# Nanobody mutations against a DUF3253 protein

The target is a DUF3253 domain-containing protein from Actinomycetes, possibly a single domain of it.

Target sequence: MPDHPSADELRAEILRIAEQRGSDKTLCPSEAARGLGGDTWRDLMPEARRIAFDLAGEGLVDVTQHGDRVEPGVRGPIRIRWVGEPG

Starting nanobody: QVQLVESGGGLVQAGGSLRLSCAASGRTSSLYAMGWFRQAPGKEREFVAAISWGVGRTYYADSVKGRFTISRDNAKNTVYLQMNSLKPEDTAVYYCAASLLGKRLRYPEAYNYWGQGTQVTVSS

This is the structural model for those sequences.
């Protein structure tokens, strides 16, 4: 299936992996990108990163570097940690 | 981009059971969760149950806990609502819904796609 994944699909994949790992673990945005993008997964990285910060703004995840929450615009690799809604 | 088709509604005696199905088609890989709402005549649409697509976390309205079970078959892009111990007050049109969001799943505004509904009638 050669279609490029949509932003909605990438968002869903990030949420899926983050929730599966729980709040004690993290994922790199590349894990969602690789799950959807096949050989061209790197092309998805800017959008995966943008989506990660959008999800953090919605309160669904935290975006971190070295364990600290970071704001959009930081340089370097980020991690995504599930937060979810309070039960 | 996603179409939902409900089935399994009908007429049943109080105390009986029904199983509703909702098949999703289209770009279903974008979905975070699917759920069921119902609307009785003269009432607002109310939340019944939801299940997350990834981890299978379930959510239930208090009025149906212990009687209804939501489940999914990801390979078929289908969710099910097993309704046991049915009561006349369960009579309603049941709507399948699908969400991209990941929050506020008990509220209709969290759902981006809706089915056309299936009637469930529980007689005394």

The target site comprises helical residues D8, E9, R11, A12, L15, R16, E19, Q20, L55 and E58, strand residue W82, and loop residues L60, E85 and G87.

All structures and binding effects here are predicted; none are measured. Numbering is sequential, without an antibody scheme. Each design mutates the template, the best sequence so far, and its mutations carry forward only if it becomes the new template.

## Design 1

The mutations are R to N at position 27 (CDR1) and L to F at position 100 (CDR3). The starting nanobody has no reliable placement, so its contacts are unknown. Under this pair, the interface is predicted to become weaker. The variant cannot be placed either, leaving the decline unexplained.

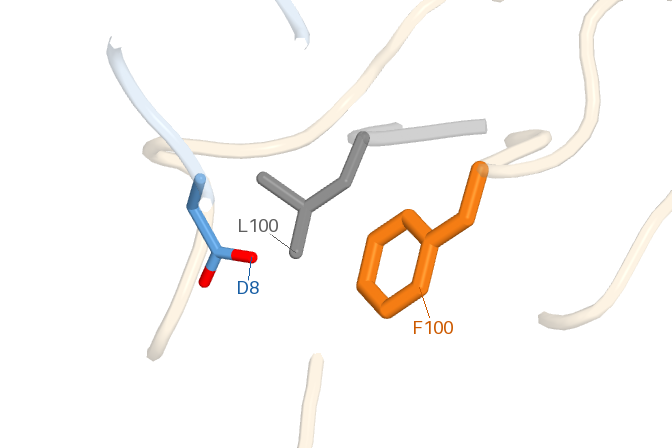
L to F at position 100 near target D8, with the old side chain gray, the new one orange and target residues blue. Only one of the repeated predictions is pictured each time, with dashes for its possible hydrogen bonds; only those that persist from model to model count as bonds in the text.

## Design 2

S to D at position 30 and Y to K at position 32 add charges to CDR1, alongside L to G at position 100. Benchmarked against the template, this variant ranks lower for predicted binding. Its docking remains uncertain, so no contact accounts for the result.

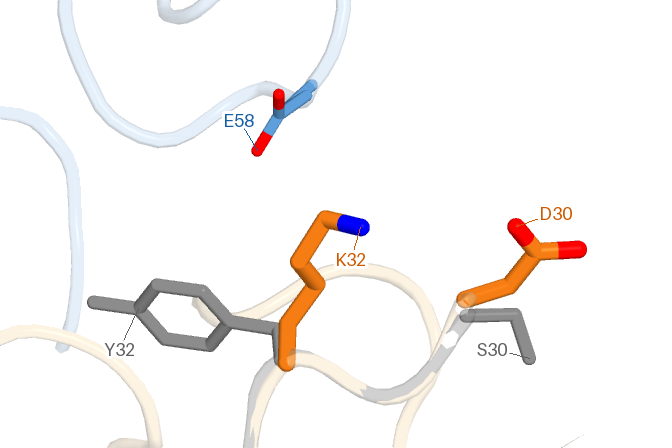
Y to K at position 32 and S to D at position 30 with target E58, the old binder overlaid on the new pose.

## Design 3

R to Q at position 27, Y to D at position 32 and L to T at position 100 install smaller, polar side chains. Introducing them brings a decline in computed binding. Again, no dependable pose emerges to explain it.

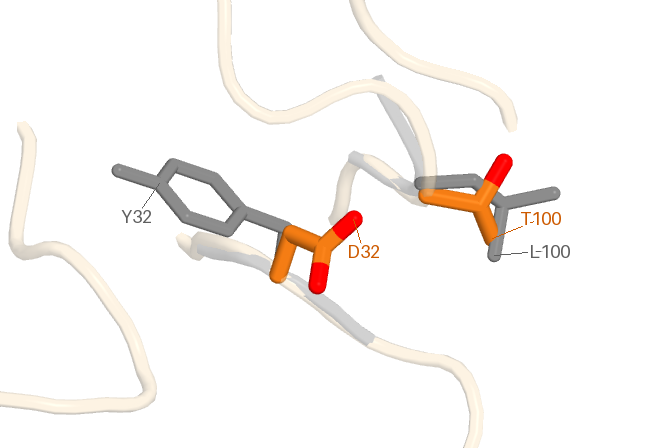
Y to D at position 32 and L to T at position 100, with the old binder overlaid on the new pose.

## Design 4

S to R at position 30 and Y to F at position 32 accompany R to T at position 104 (CDR3). The interface is expected to weaken. The binding mode stays unresolved, and the starting nanobody remains the template.

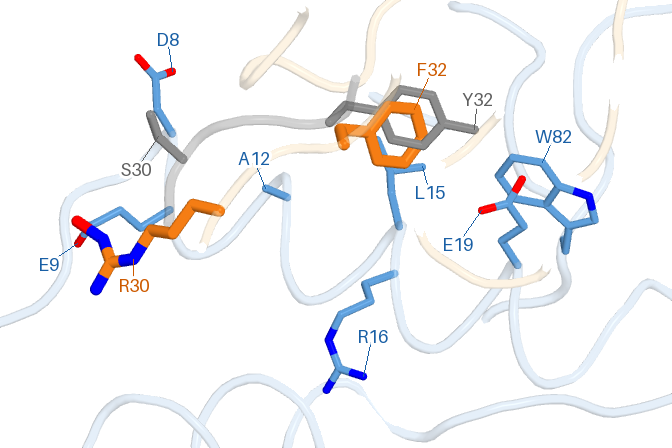
Y to F at position 32 and S to R at position 30, with target residues including D8, E9, L15, E19 and W82.

## Design 5

CDR3 receives G to P at position 102 and K to N at position 103, neither with known prior contacts. Against the template, this variant ranks far higher for predicted binding and replaces it.

A defined pose appears, with binder P102 resting against target L15, L60 and W82, and binder N103 against target L60 and E85. Proline plausibly stiffens the loop while presenting a nonpolar ring to this hydrophobic patch, although its effect cannot be separated from the asparagine's.

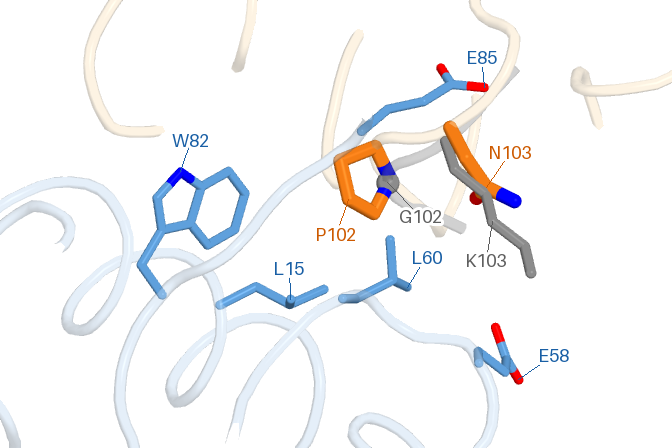
K to N at position 103 and G to P at position 102, with target L15, E58, L60, W82 and E85.

## Design 6

CDR1 takes R to N at position 27, S to V at position 30 and Y to F at position 32. Beforehand, the arginine forms a salt bridge with target E9, the serine contacts D8, and the tyrosine lies against L15, E19 and W82, hydrogen bonding to E19. The mutations yield an improvement in predicted binding, and this design becomes the template.

Binder N27 only grazes target E9, V30 spans D8 and E9, and F32 keeps the ring's packing without the hydrogen bond. Target E19 gains a hydrogen bond from binder S52 and loses its salt bridge to binder R57. Broader packing and the replacement bond may outweigh the lost polar interactions.

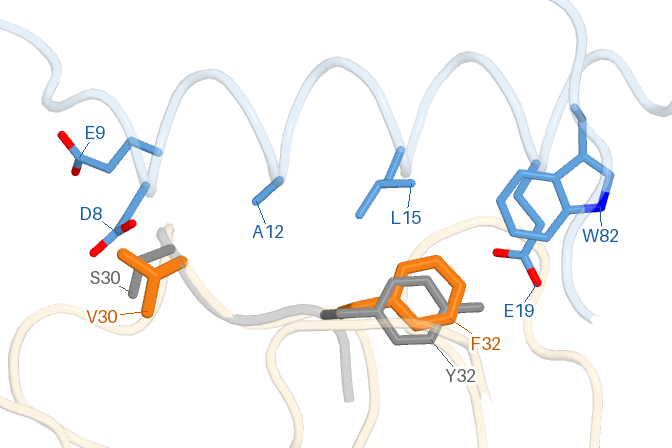
Y to F at position 32 and S to V at position 30, with target D8, E9, A12, L15, E19 and W82.

## Design 7

S to T at position 29 (CDR1) joins G to P at position 54 and V to I at position 55 (CDR2). The serine contacts target E9, the glycine skims R16, E19 and Q20, and the valine meets E19 and Q20, with a backbone hydrogen bond to E19. The modelled interface becomes far weaker. The pose is no longer dependable, perhaps because proline restricts a turn that needs glycine's flexibility.

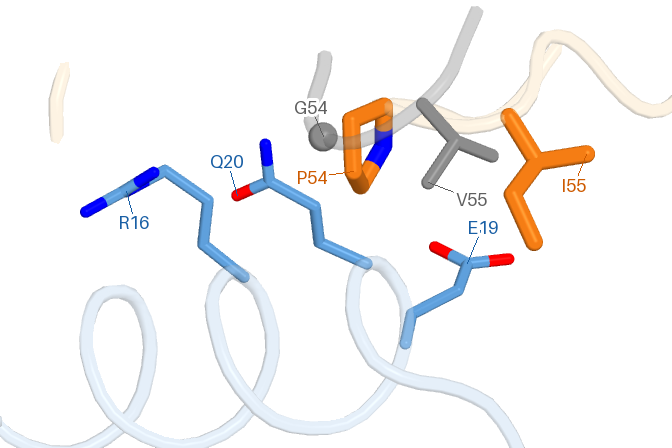
V to I at position 55 and G to P at position 54, with target R16, E19 and Q20.

## Design 8

The mutations are R to G at position 57 (CDR2) and L to F at position 100. The arginine lightly touches target E19, and the leucine R11 and L15. The variant ranks far below the template for predicted binding and cannot be placed reliably. Such marginal contacts do not explain so large a loss.

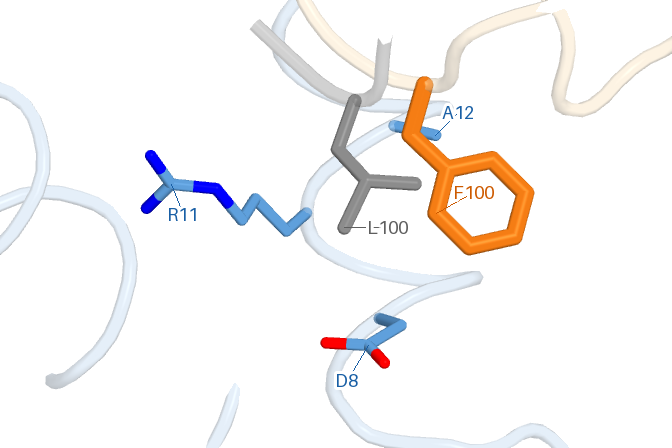
L to F at position 100, with target D8, R11 and A12.

## Design 9

This design combines S to D at position 29, V to L at position 55 and L to P at position 101 (CDR3). The serine meets target E9, the valine E19 and Q20, and the leucine brushes R11, L15, L55, E58 and L60. The result is a large decline in computed binding, with no settled pose. Aspartate may repel target E9, and a second consecutive proline could distort CDR3.

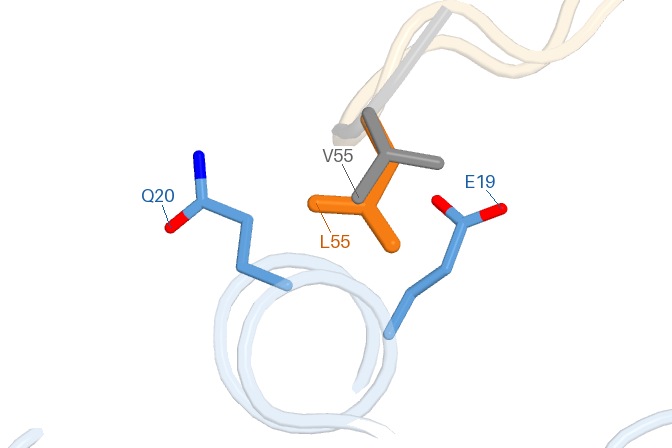
V to L at position 55 with target E19 and Q20, the variant overlaid on the template's pose.

## Design 10

The mutations are N to Y at position 27, V to Y at position 55 and R to Y at position 104. The asparagine grazes target E9, while the valine and arginine make backbone hydrogen bonds to E19 and E85, respectively. The interface is predicted to become much weaker. Both bonds persist, however, and binder Y27 adds hydrogen bonds to target S6 and E9, so the contacts do not explain the outcome.

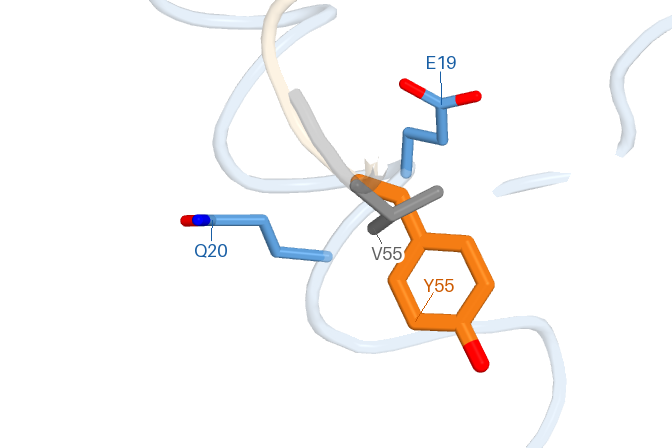
V to Y at position 55, with target E19 and Q20.

## Design 11

V to S at position 30, V to S at position 55 and P to G at position 102 replace residues that touch, respectively, target D8 and E9, E19 and Q20, and the hydrophobic patch. Relative to the template, the variant ranks far lower for predicted binding. Its placement becomes uncertain, plausibly because nonpolar packing shrinks in all three loops while CDR3 gains flexibility.

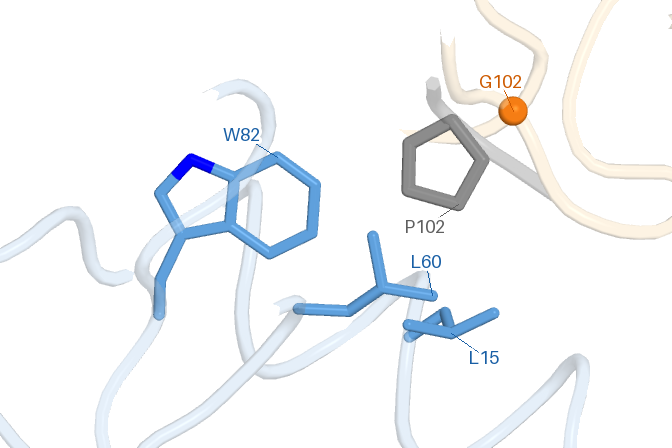
P to G at position 102 with target L15, L60 and W82, the variant overlaid on the template's pose.

## Design 12

N to Y at position 27, V to R at position 30 and G to H at position 54 enlarge three residues. The valine sits against target D8 and E9; the other two make only glancing contact. Introducing them produces a steep decline in predicted binding. No reliable pose remains, and crowding may override any attraction between arginine and the acidic helix.

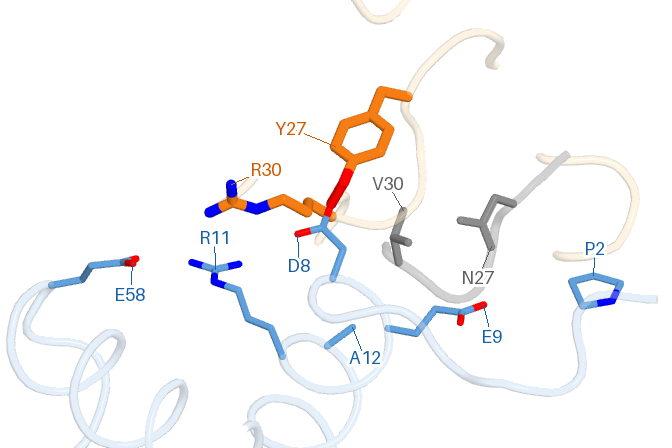
V to R at position 30 and N to Y at position 27, with target residues including D8, E9, R11 and E58.

## Design 13

F to I at position 32 accompanies L to M at position 100 and L to R at position 101. The phenylalanine lies against target L15, E19 and W82, while both leucines touch the target lightly. The interface is expected to become far weaker.

Binder I32 contacts target A12 and L15, M100 contacts D8 with a backbone hydrogen bond to R11, and R101 finds no stable partner. Binder S29 and L31 gain backbone hydrogen bonds to target R16. These additions apparently cannot offset lost aromatic packing and a charge beside the hydrophobic patch.

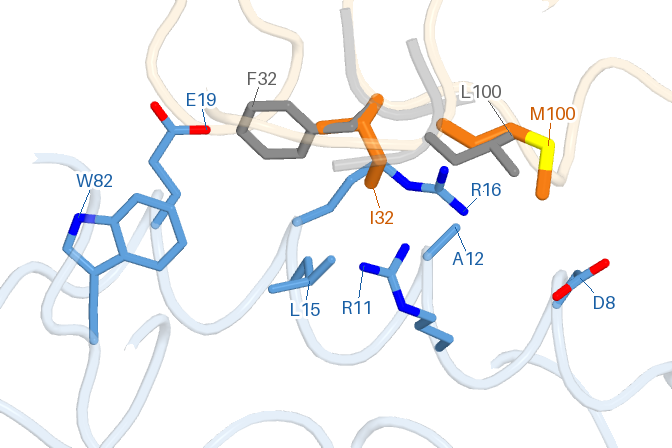
F to I at position 32 and L to M at position 100, with target residues including D8, R11, A12, L15 and W82.

## Design 14

CDR1 receives S to R at position 29, V to I at position 30 and L to F at position 31. The serine contacts target E9, the valine D8 and E9, and the leucine skims A12. This variant ranks higher than the template for predicted binding and takes its place.

All three positions keep their partners, while binder N27 now packs against target E9 and hydrogen bonds to it. Larger side chains may seat the loop more snugly, and arginine may complement the acidic surface, but no single mutation can be credited.

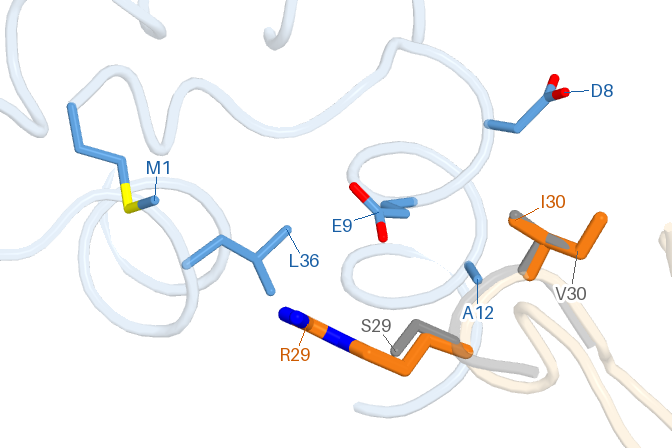
V to I at position 30 and S to R at position 29, with target M1, D8, E9, A12 and L36.

## Design 15

The mutations are N to R at position 27, which hydrogen bonds to target E9, and L to I at position 101, which now rests on target L60. Together they give a large decline in modelled binding. Binder R27 merely brushes target D8, and I101 has no consistent contact. Losing both interactions is the likely cause.

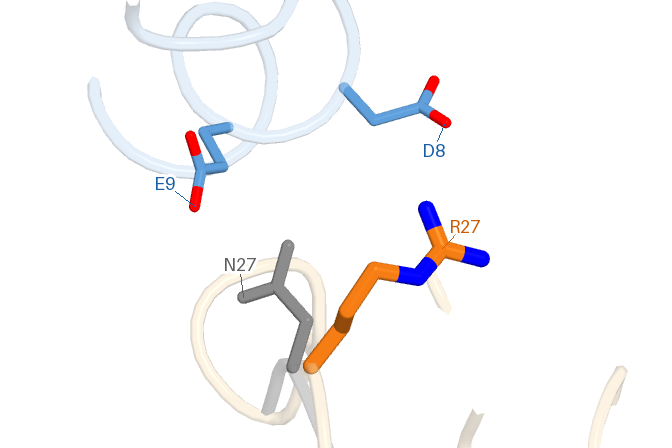
N to R at position 27, with target D8 and E9.

## Design 16

V to H at position 55 is paired with R to A at position 104. The valine contacts target E19 and Q20, and the arginine makes a backbone hydrogen bond to E85. The predicted interface becomes weaker. These contacts all survive and so offer no explanation, though removing positive charge near an acidic target could contribute.

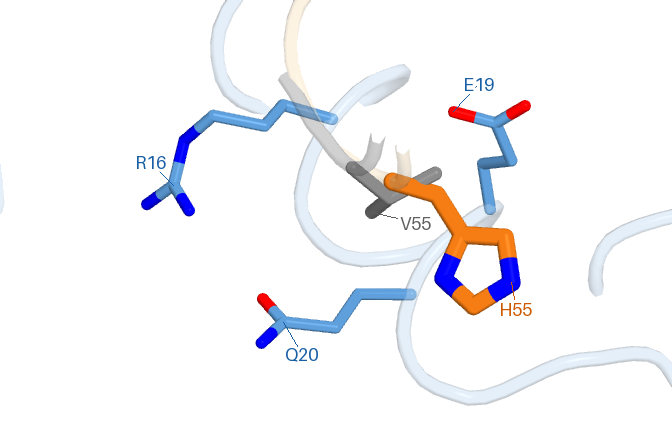
V to H at position 55, with target R16, E19 and Q20.

## Design 17

The mutations are R to N at position 29, I to V at position 30 and S to N at position 52 (CDR2). The arginine contacts target E9, the isoleucine D8 and E9, and the serine hydrogen bonds to E19. Compared with the template, the variant ranks far lower for predicted binding and lacks a dependable pose. Since an earlier template accommodates V30, the asparagines are likelier causes, perhaps through disrupting the bond to target E19.

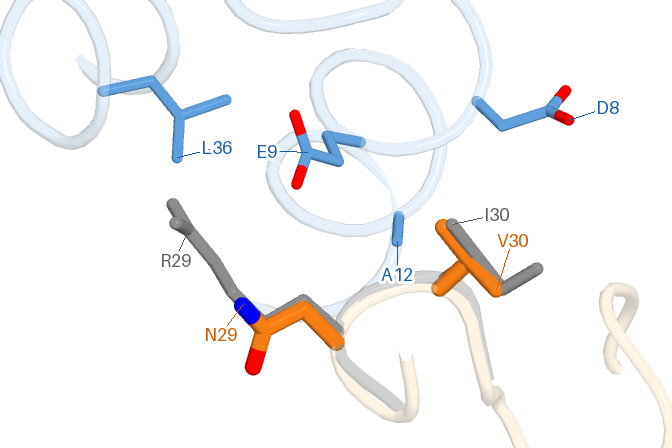
I to V at position 30 and R to N at position 29, with target D8, E9, A12 and L36.

## Final design and target preferences

Design 14 is the best overall, with a confidently modelled interface and far better predicted binding than the start. Its new residues are N27, R29, I30, F31, F32, P102 and N103.

Final sequence: QVQLVESGGGLVQAGGSLRLSCAASGNTRIFFAMGWFRQAPGKEREFVAAISWGVGRTYYADSVKGRFTISRDNAKNTVYLQMNSLKPEDTAVYYCAASLLPNRLRYPEAYNYWGQGTQVTVSS

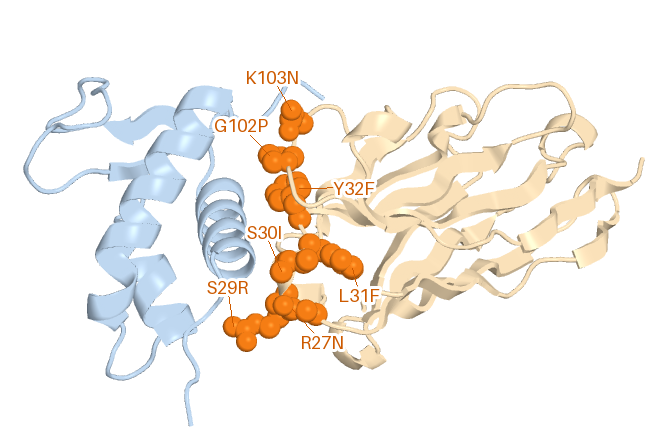
The final complex, with the target pale blue, the binder pale orange and side chains that differ from the start as orange spheres.

The predictions favor nonpolar cover for target L15, L60 and W82, supplied by an aromatic ring at binder position 32, leucine at 101 and proline at 102. Alongside, binder N103 and a backbone hydrogen bond from R104 engage target E85. Target D8 and E9 suit a compact hydrogen-bonding residue at 27, arginine at 29 and a branched aliphatic residue at 30. Target E19 takes a hydrogen bond from binder S52, packing from V55 and, in the final model, a salt bridge from R57.

Because mutations come in groups, individual liabilities are inferred. The predictions disfavor designs that replace binder G54 or V55, exchange the leucines at 100 and 101, or remove the rings at 32 and 102.